Scientist: The target is thioredoxin, with this sequence: MIIHVSKENFEDEILYSEIPVIVDFWAKWCKPCLAFAPIFEKLSKEYEGKVKFMKCDVEKNKTIADLFDVKSIPTVLIFCDGKIVKRITGNYNLQEMKEILDKIGEKC

The starting binder is: GEEGEEKFLEIIREVLSAIEEAEDEDELRELAFELVIAFYFAIANGEDVGELLEEARELREAFKGDEDLYAEMSELVEKLEALEAAQ

Colleague: All the structures and binding outcomes here are computed rather than measured.

Scientist: The first candidate is I11F+F41Y. Binder I11 rests against target L67, and binder F41 against target F10, I14, L15 and F68. Does the pair reduce affinity?

Colleague: Yes, predicted affinity falls sharply, and no reliable bound arrangement emerges. Tyrosine may push a hydroxyl into a hydrophobic patch, or phenylalanine may crowd position 11. The starting design remains the template, the best so far.

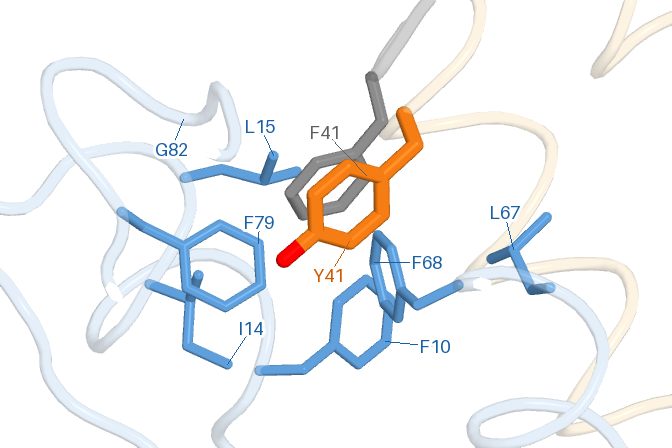
Binder F41Y near target F10, I14, L15 and F68, with the old side chain gray, the new one orange and target residues blue. In every panel, a dashed line is a polar contact in that particular model; some don't hold up in repeat predictions, and the text doesn't count them.

Scientist: Is the interaction likely to be reinforced by I11V alone, shortening the side chain that meets target L67?

Colleague: No, it is predicted to stay about the same, so the template stands. Valine only grazes target D66 and L67, suggesting that isoleucine's extra carbon contributes little here.

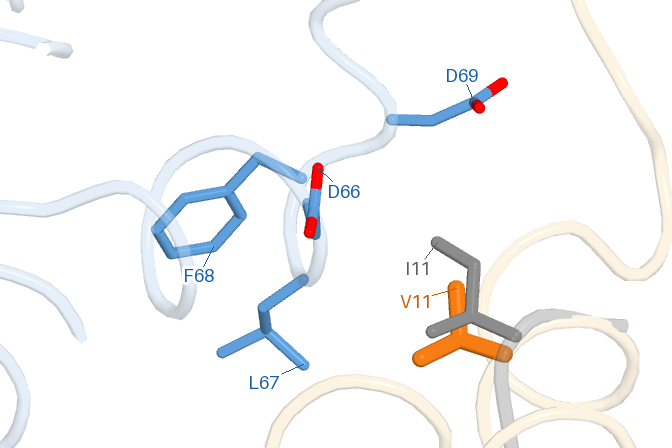
Binder I11V beside target D66, L67, F68 and D69.

Scientist: Binder I37 contacts target F10 and E11, and binder A44 sits against target G82. How does I37L+A44L change affinity?

Colleague: The prediction is a large drop, with no dependable docking. Leucine may be too bulky against the backbone at G82, or branch in the wrong place at 37. The two effects can't be separated.

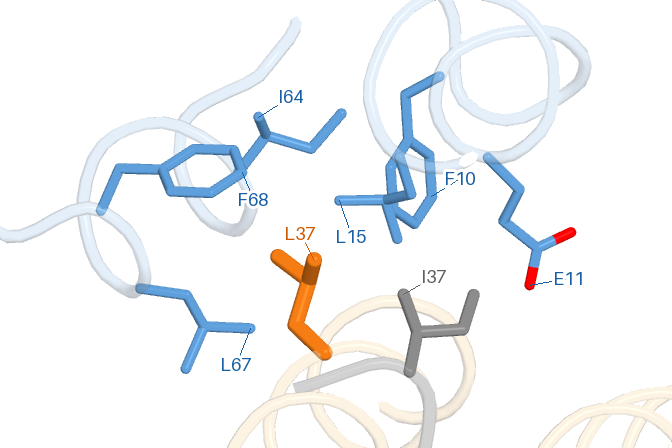
Binder I37L near target F10, E11 and L67.

Scientist: Binder E30 forms a salt bridge with target K7, and binder A38 just brushes target L67. Does E30W+A38W reduce affinity?

Colleague: Yes, modelled affinity decreases greatly, and the binder's placement becomes uncertain. Tryptophan cannot keep the salt bridge, and a large ring may not fit where alanine sat.

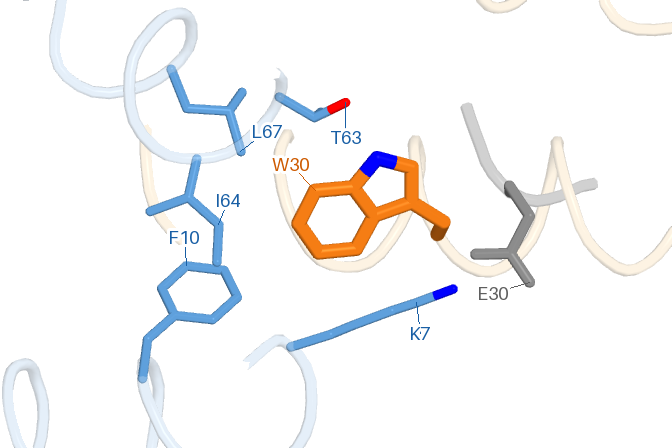
Binder E30W near target K7, F10 and T63, overlaid on the template's pose.

Scientist: Binder I11 touches target L67, and binder F33 lies against target K7. Is I11H+F33D likely to reinforce the interaction?

Colleague: No, it is expected to be badly undermined, with no convincing complex. Both mutations make hydrophobic positions polar. Aspartate could in principle pair with lysine, but it gives up the ring that can cover lysine's hydrocarbon stem.

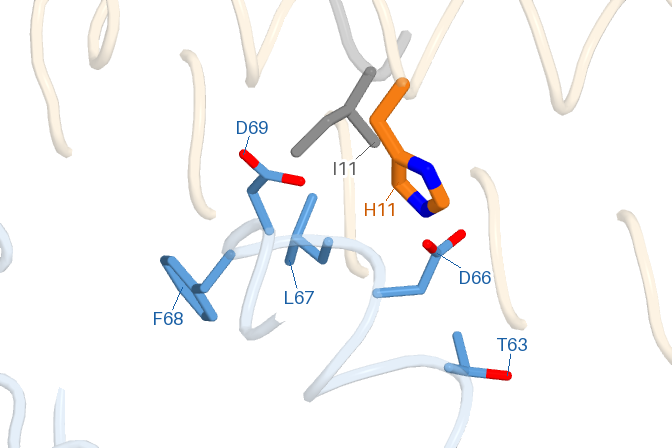
Binder I11H beside target D66, L67 and D69.

Scientist: Binder G4 is in a loop, without lasting target contact. How does G4N change affinity?

Colleague: Predicted affinity is roughly unchanged, probably because asparagine also stays clear of the target. Elsewhere, binder E34 replaces F33 against target K7, and binder F41 reaches target F79. The mutation isn't kept.

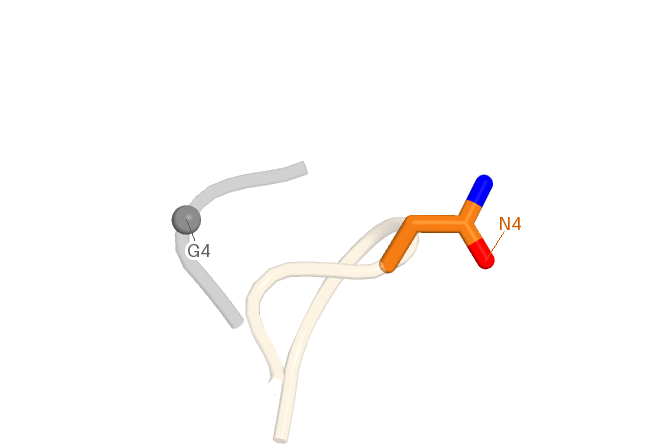
Binder G4N, with the old binder overlaid on the new pose and no target residue close enough to draw.

Scientist: Does F33E+A44Q reduce affinity? Those binder positions meet target K7 and G82, respectively.

Colleague: Yes, computed affinity drops steeply, and no trustworthy pose remains. Again, an acid at 33 and a larger residue at 44 each appear in a losing pair. Lost packing and crowding are both plausible, though neither is isolated.

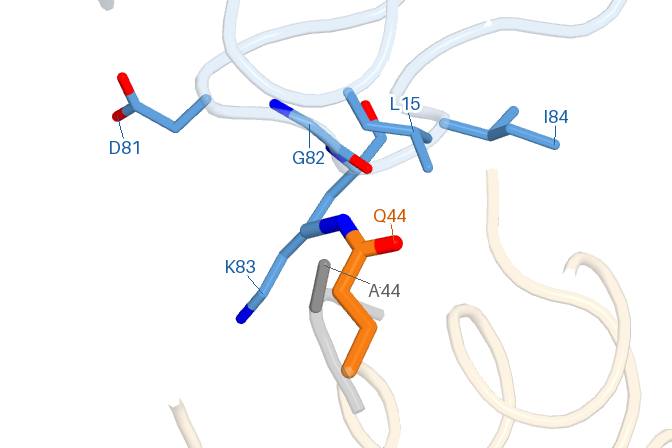
Binder A44Q near target D81, G82 and K83.

Scientist: Is I37M likely to reinforce the interaction? The isoleucine sits against target F10 and E11.

Colleague: Yes, the prediction is a large gain, and this becomes the template. Methionine keeps both contacts and adds target L67, probably because its long, unbranched side chain can follow the surface. Binder E30 gains a hydrogen bond to target T63. Binder E34 now meets L67, though close to the like-charged target D66, while binder I11 leaves L67.

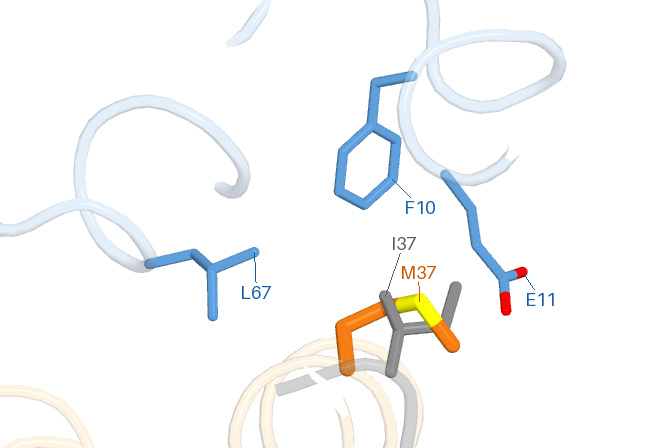
Binder I37M with target F10, E11 and L67.

Scientist: Neither binder E2, in a loop, nor L16, in the first helix, holds a steady target contact. How does E2R+L16M change affinity?

Colleague: It raises predicted affinity, and both mutations join the template. Neither new residue makes a lasting contact either, so the interface doesn't explain the gain.

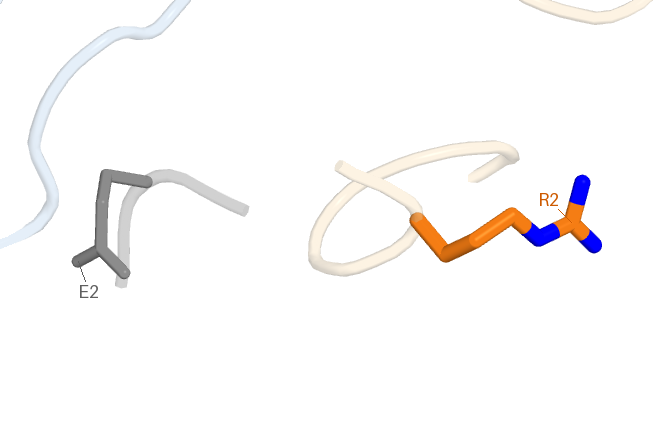
Binder E2R, with the old binder overlaid on the new pose and no target residue close enough to draw.

Scientist: Binder E30 now has its salt bridge to target K7 and its hydrogen bond to target T63. Does E30R reduce affinity?

Colleague: Yes, predicted affinity decreases sharply. Arginine loses both interactions and only skims T63, while binder E34 loses contacts with target D66 and L67. This single mutation suggests that the negative charge facing K7 matters, which also fits the pair containing E30W.

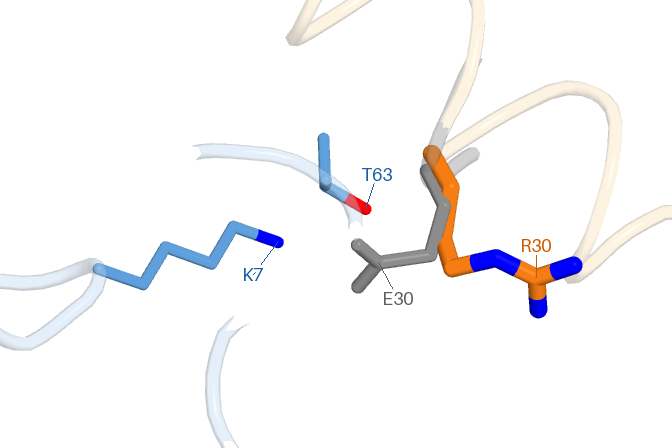
Binder E30R with target K7 and T63.

Scientist: Binder F41 nestles among target F10, I14, L15, L67 and F68. Binder N45 hydrogen-bonds to the backbone of target G82 and I84, and touches K83. Is F41E+N45Q likely to reinforce the interaction?

Colleague: No, the modelled interaction is severely undermined, with no credible docking. Burying a charge among hydrophobic residues is costly, so I suspect F41E, although the longer glutamine could also contribute.

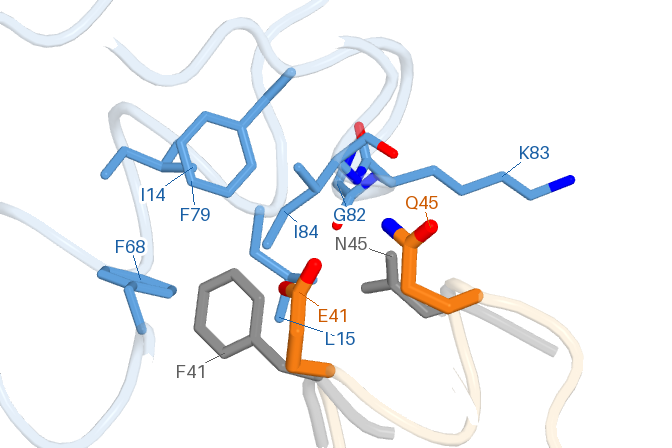
Binder F41E+N45Q near target I14, L15, F68, G82 and I84, overlaid on the template's pose.

Scientist: Binder Y40 only brushes target L15, while binder N45 has those backbone hydrogen bonds. How does Y40K+N45D change affinity?

Colleague: Affinity is predicted to rise, and this becomes the template. K40 lies along target E11 and forms a salt bridge with it. D45 loses the hydrogen bonds and only grazes target K83 and I84. Binder K7 also loses its salt bridge to target D69, which binder E6 now approaches despite their like charges. The new bridge may outweigh those costs, but neither mutation can take sole credit.

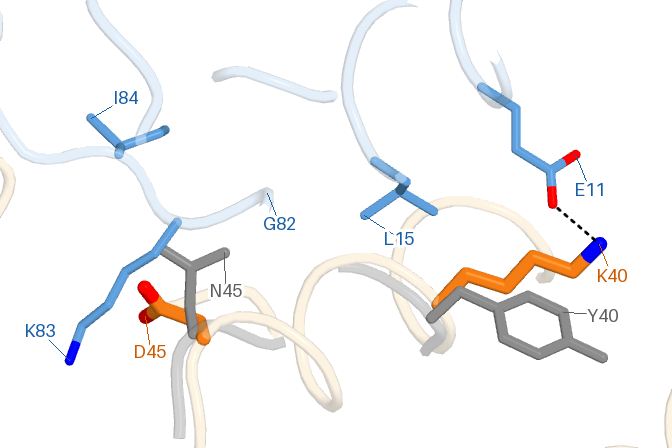
Binder Y40K+N45D with target E11, L15, G82, K83 and I84.

Scientist: Binder G1 has no stable target contact, and binder D45 makes only those glancing ones. Does G1N+D45N reduce affinity?

Colleague: Yes, computed affinity falls a long way. Yet N45 regains the hydrogen bond to the backbone of target G82 and rests on K83, while N1 stays free. Binder E6 leaves target D69, and binder K7 comes near target R87, a possible repulsion. Aspartate may suit the neighborhood of the positive K83 better, but G1N clouds the comparison.

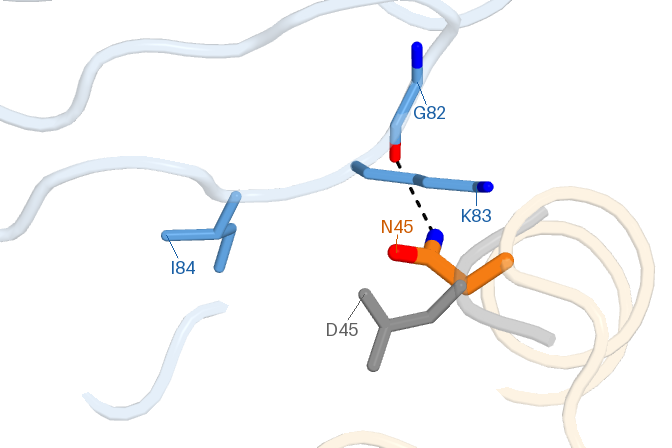
Binder D45N with target G82, K83 and I84.

Scientist: Binder I11 now leans on target D69, and binder F63, in the third helix, has no steady target contact. Is I11V+F63L likely to reinforce the interaction?

Colleague: No, it is predicted to weaken. V11 just reaches target D66 and L67, and L63 stays off the target. Binder M37 loses target E11, and binder E14 approaches the like-charged target D69. I11V was neutral alone, so F63L is suspect, perhaps through the binder's own packing, though the template has since changed.

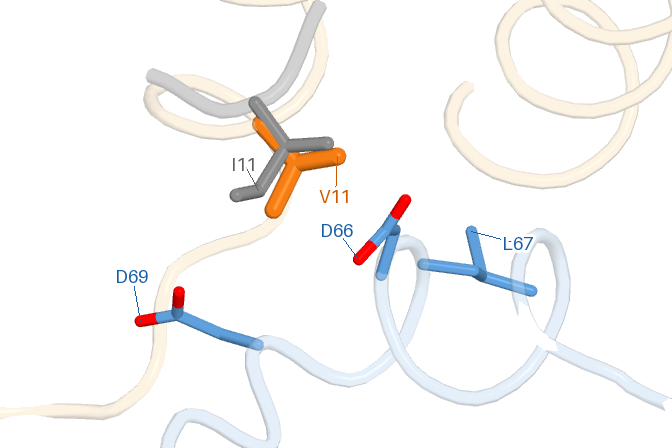
Binder I11V with target D66, L67 and D69.

Scientist: How does G4N+F63L change affinity? Neither binder residue has been holding on to the target.

Colleague: It greatly lowers predicted affinity, even though N4 touches target I84 and hydrogen-bonds to its backbone, and binder E6 moves away from target D69. L63 still makes no lasting contact. These contacts don't explain the loss. G4N was neutral on an earlier template, so suspicion again falls on F63L, without proof.

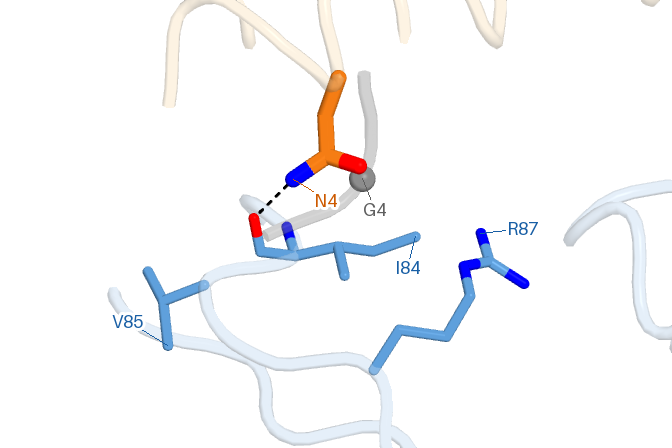
Binder G4N near target I84, V85 and R87, with the old binder overlaid on the new pose.

Scientist: Binder E30 pairs with target K7 and T63, and binder F41 contacts target F10, I14, L15, F68 and F79. Does E30F+F41M reduce affinity?

Colleague: Yes, predicted affinity decreases sharply, and no reliable complex forms in the model. Phenylalanine cannot supply the salt bridge or hydrogen bond, and methionine may fill the hydrophobic patch less well than a ring. Losing E30 might be enough by itself.

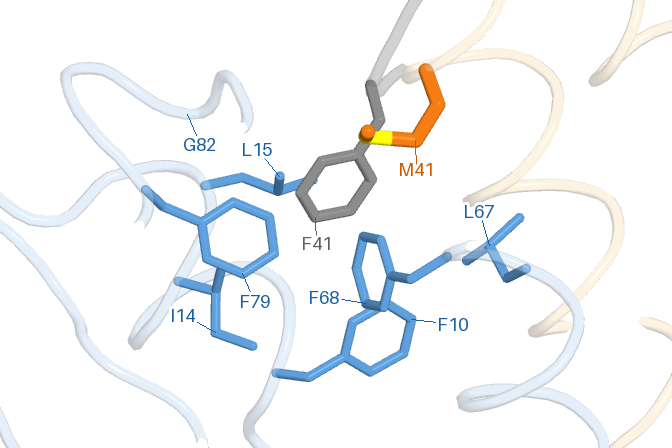
Binder F41M near target F10, I14, L15, F68 and F79.

Scientist: Which design is best overall?

Colleague: The template carrying E2R+L16M+I37M+Y40K+N45D. It has a confidently modelled interface and is predicted to bind far better than the start.

Its sequence is: GREGEEKFLEIIREVMSAIEEAEDEDELRELAFELVMAFKFAIADGEDVGELLEEARELREAFKGDEDLYAEMSELVEKLEALEAAQ

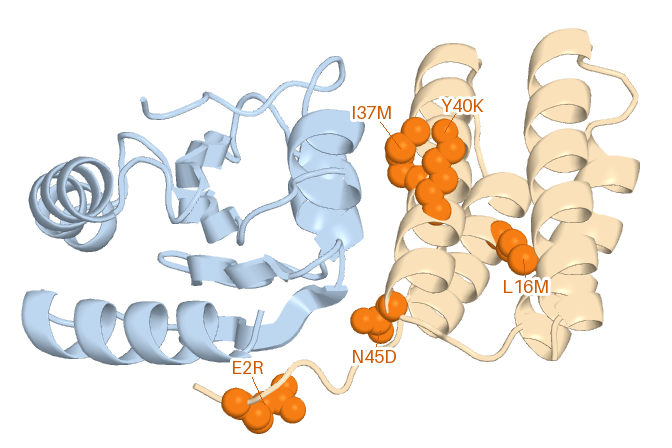
The final complex, with the target pale blue, the binder pale orange and side chains that differ from the start as orange spheres.

Scientist: So what does this target want from a binder?

Colleague: The predictions favor a hydrophobic center with matched charges around it, mostly supplied by the binder's second helix. Binder F41 covers target F10, I14, L15, F68 and F79. A flexible methionine at 37 spans target F10, E11 and L67, and gives the clearest gain from a single mutation. Binder F33 covers target K7, F10 and T63, while F8, never varied, meets target L67, F68 and I84.

Around that center, they favor glutamate at binder position 30 for target K7 and T63, lysine at 40 for target E11 together with aspartate at 45, and a small alanine at 44 against target G82.

They disfavor reversing the charge at 30. With less certainty, since the mutations came in pairs, they also disfavor acids at 33, replacing F41, bulk at 38 or 44, and replacing binder F63 even though it lies outside the interface. An added hydrogen bond alone is no assurance of better predicted binding.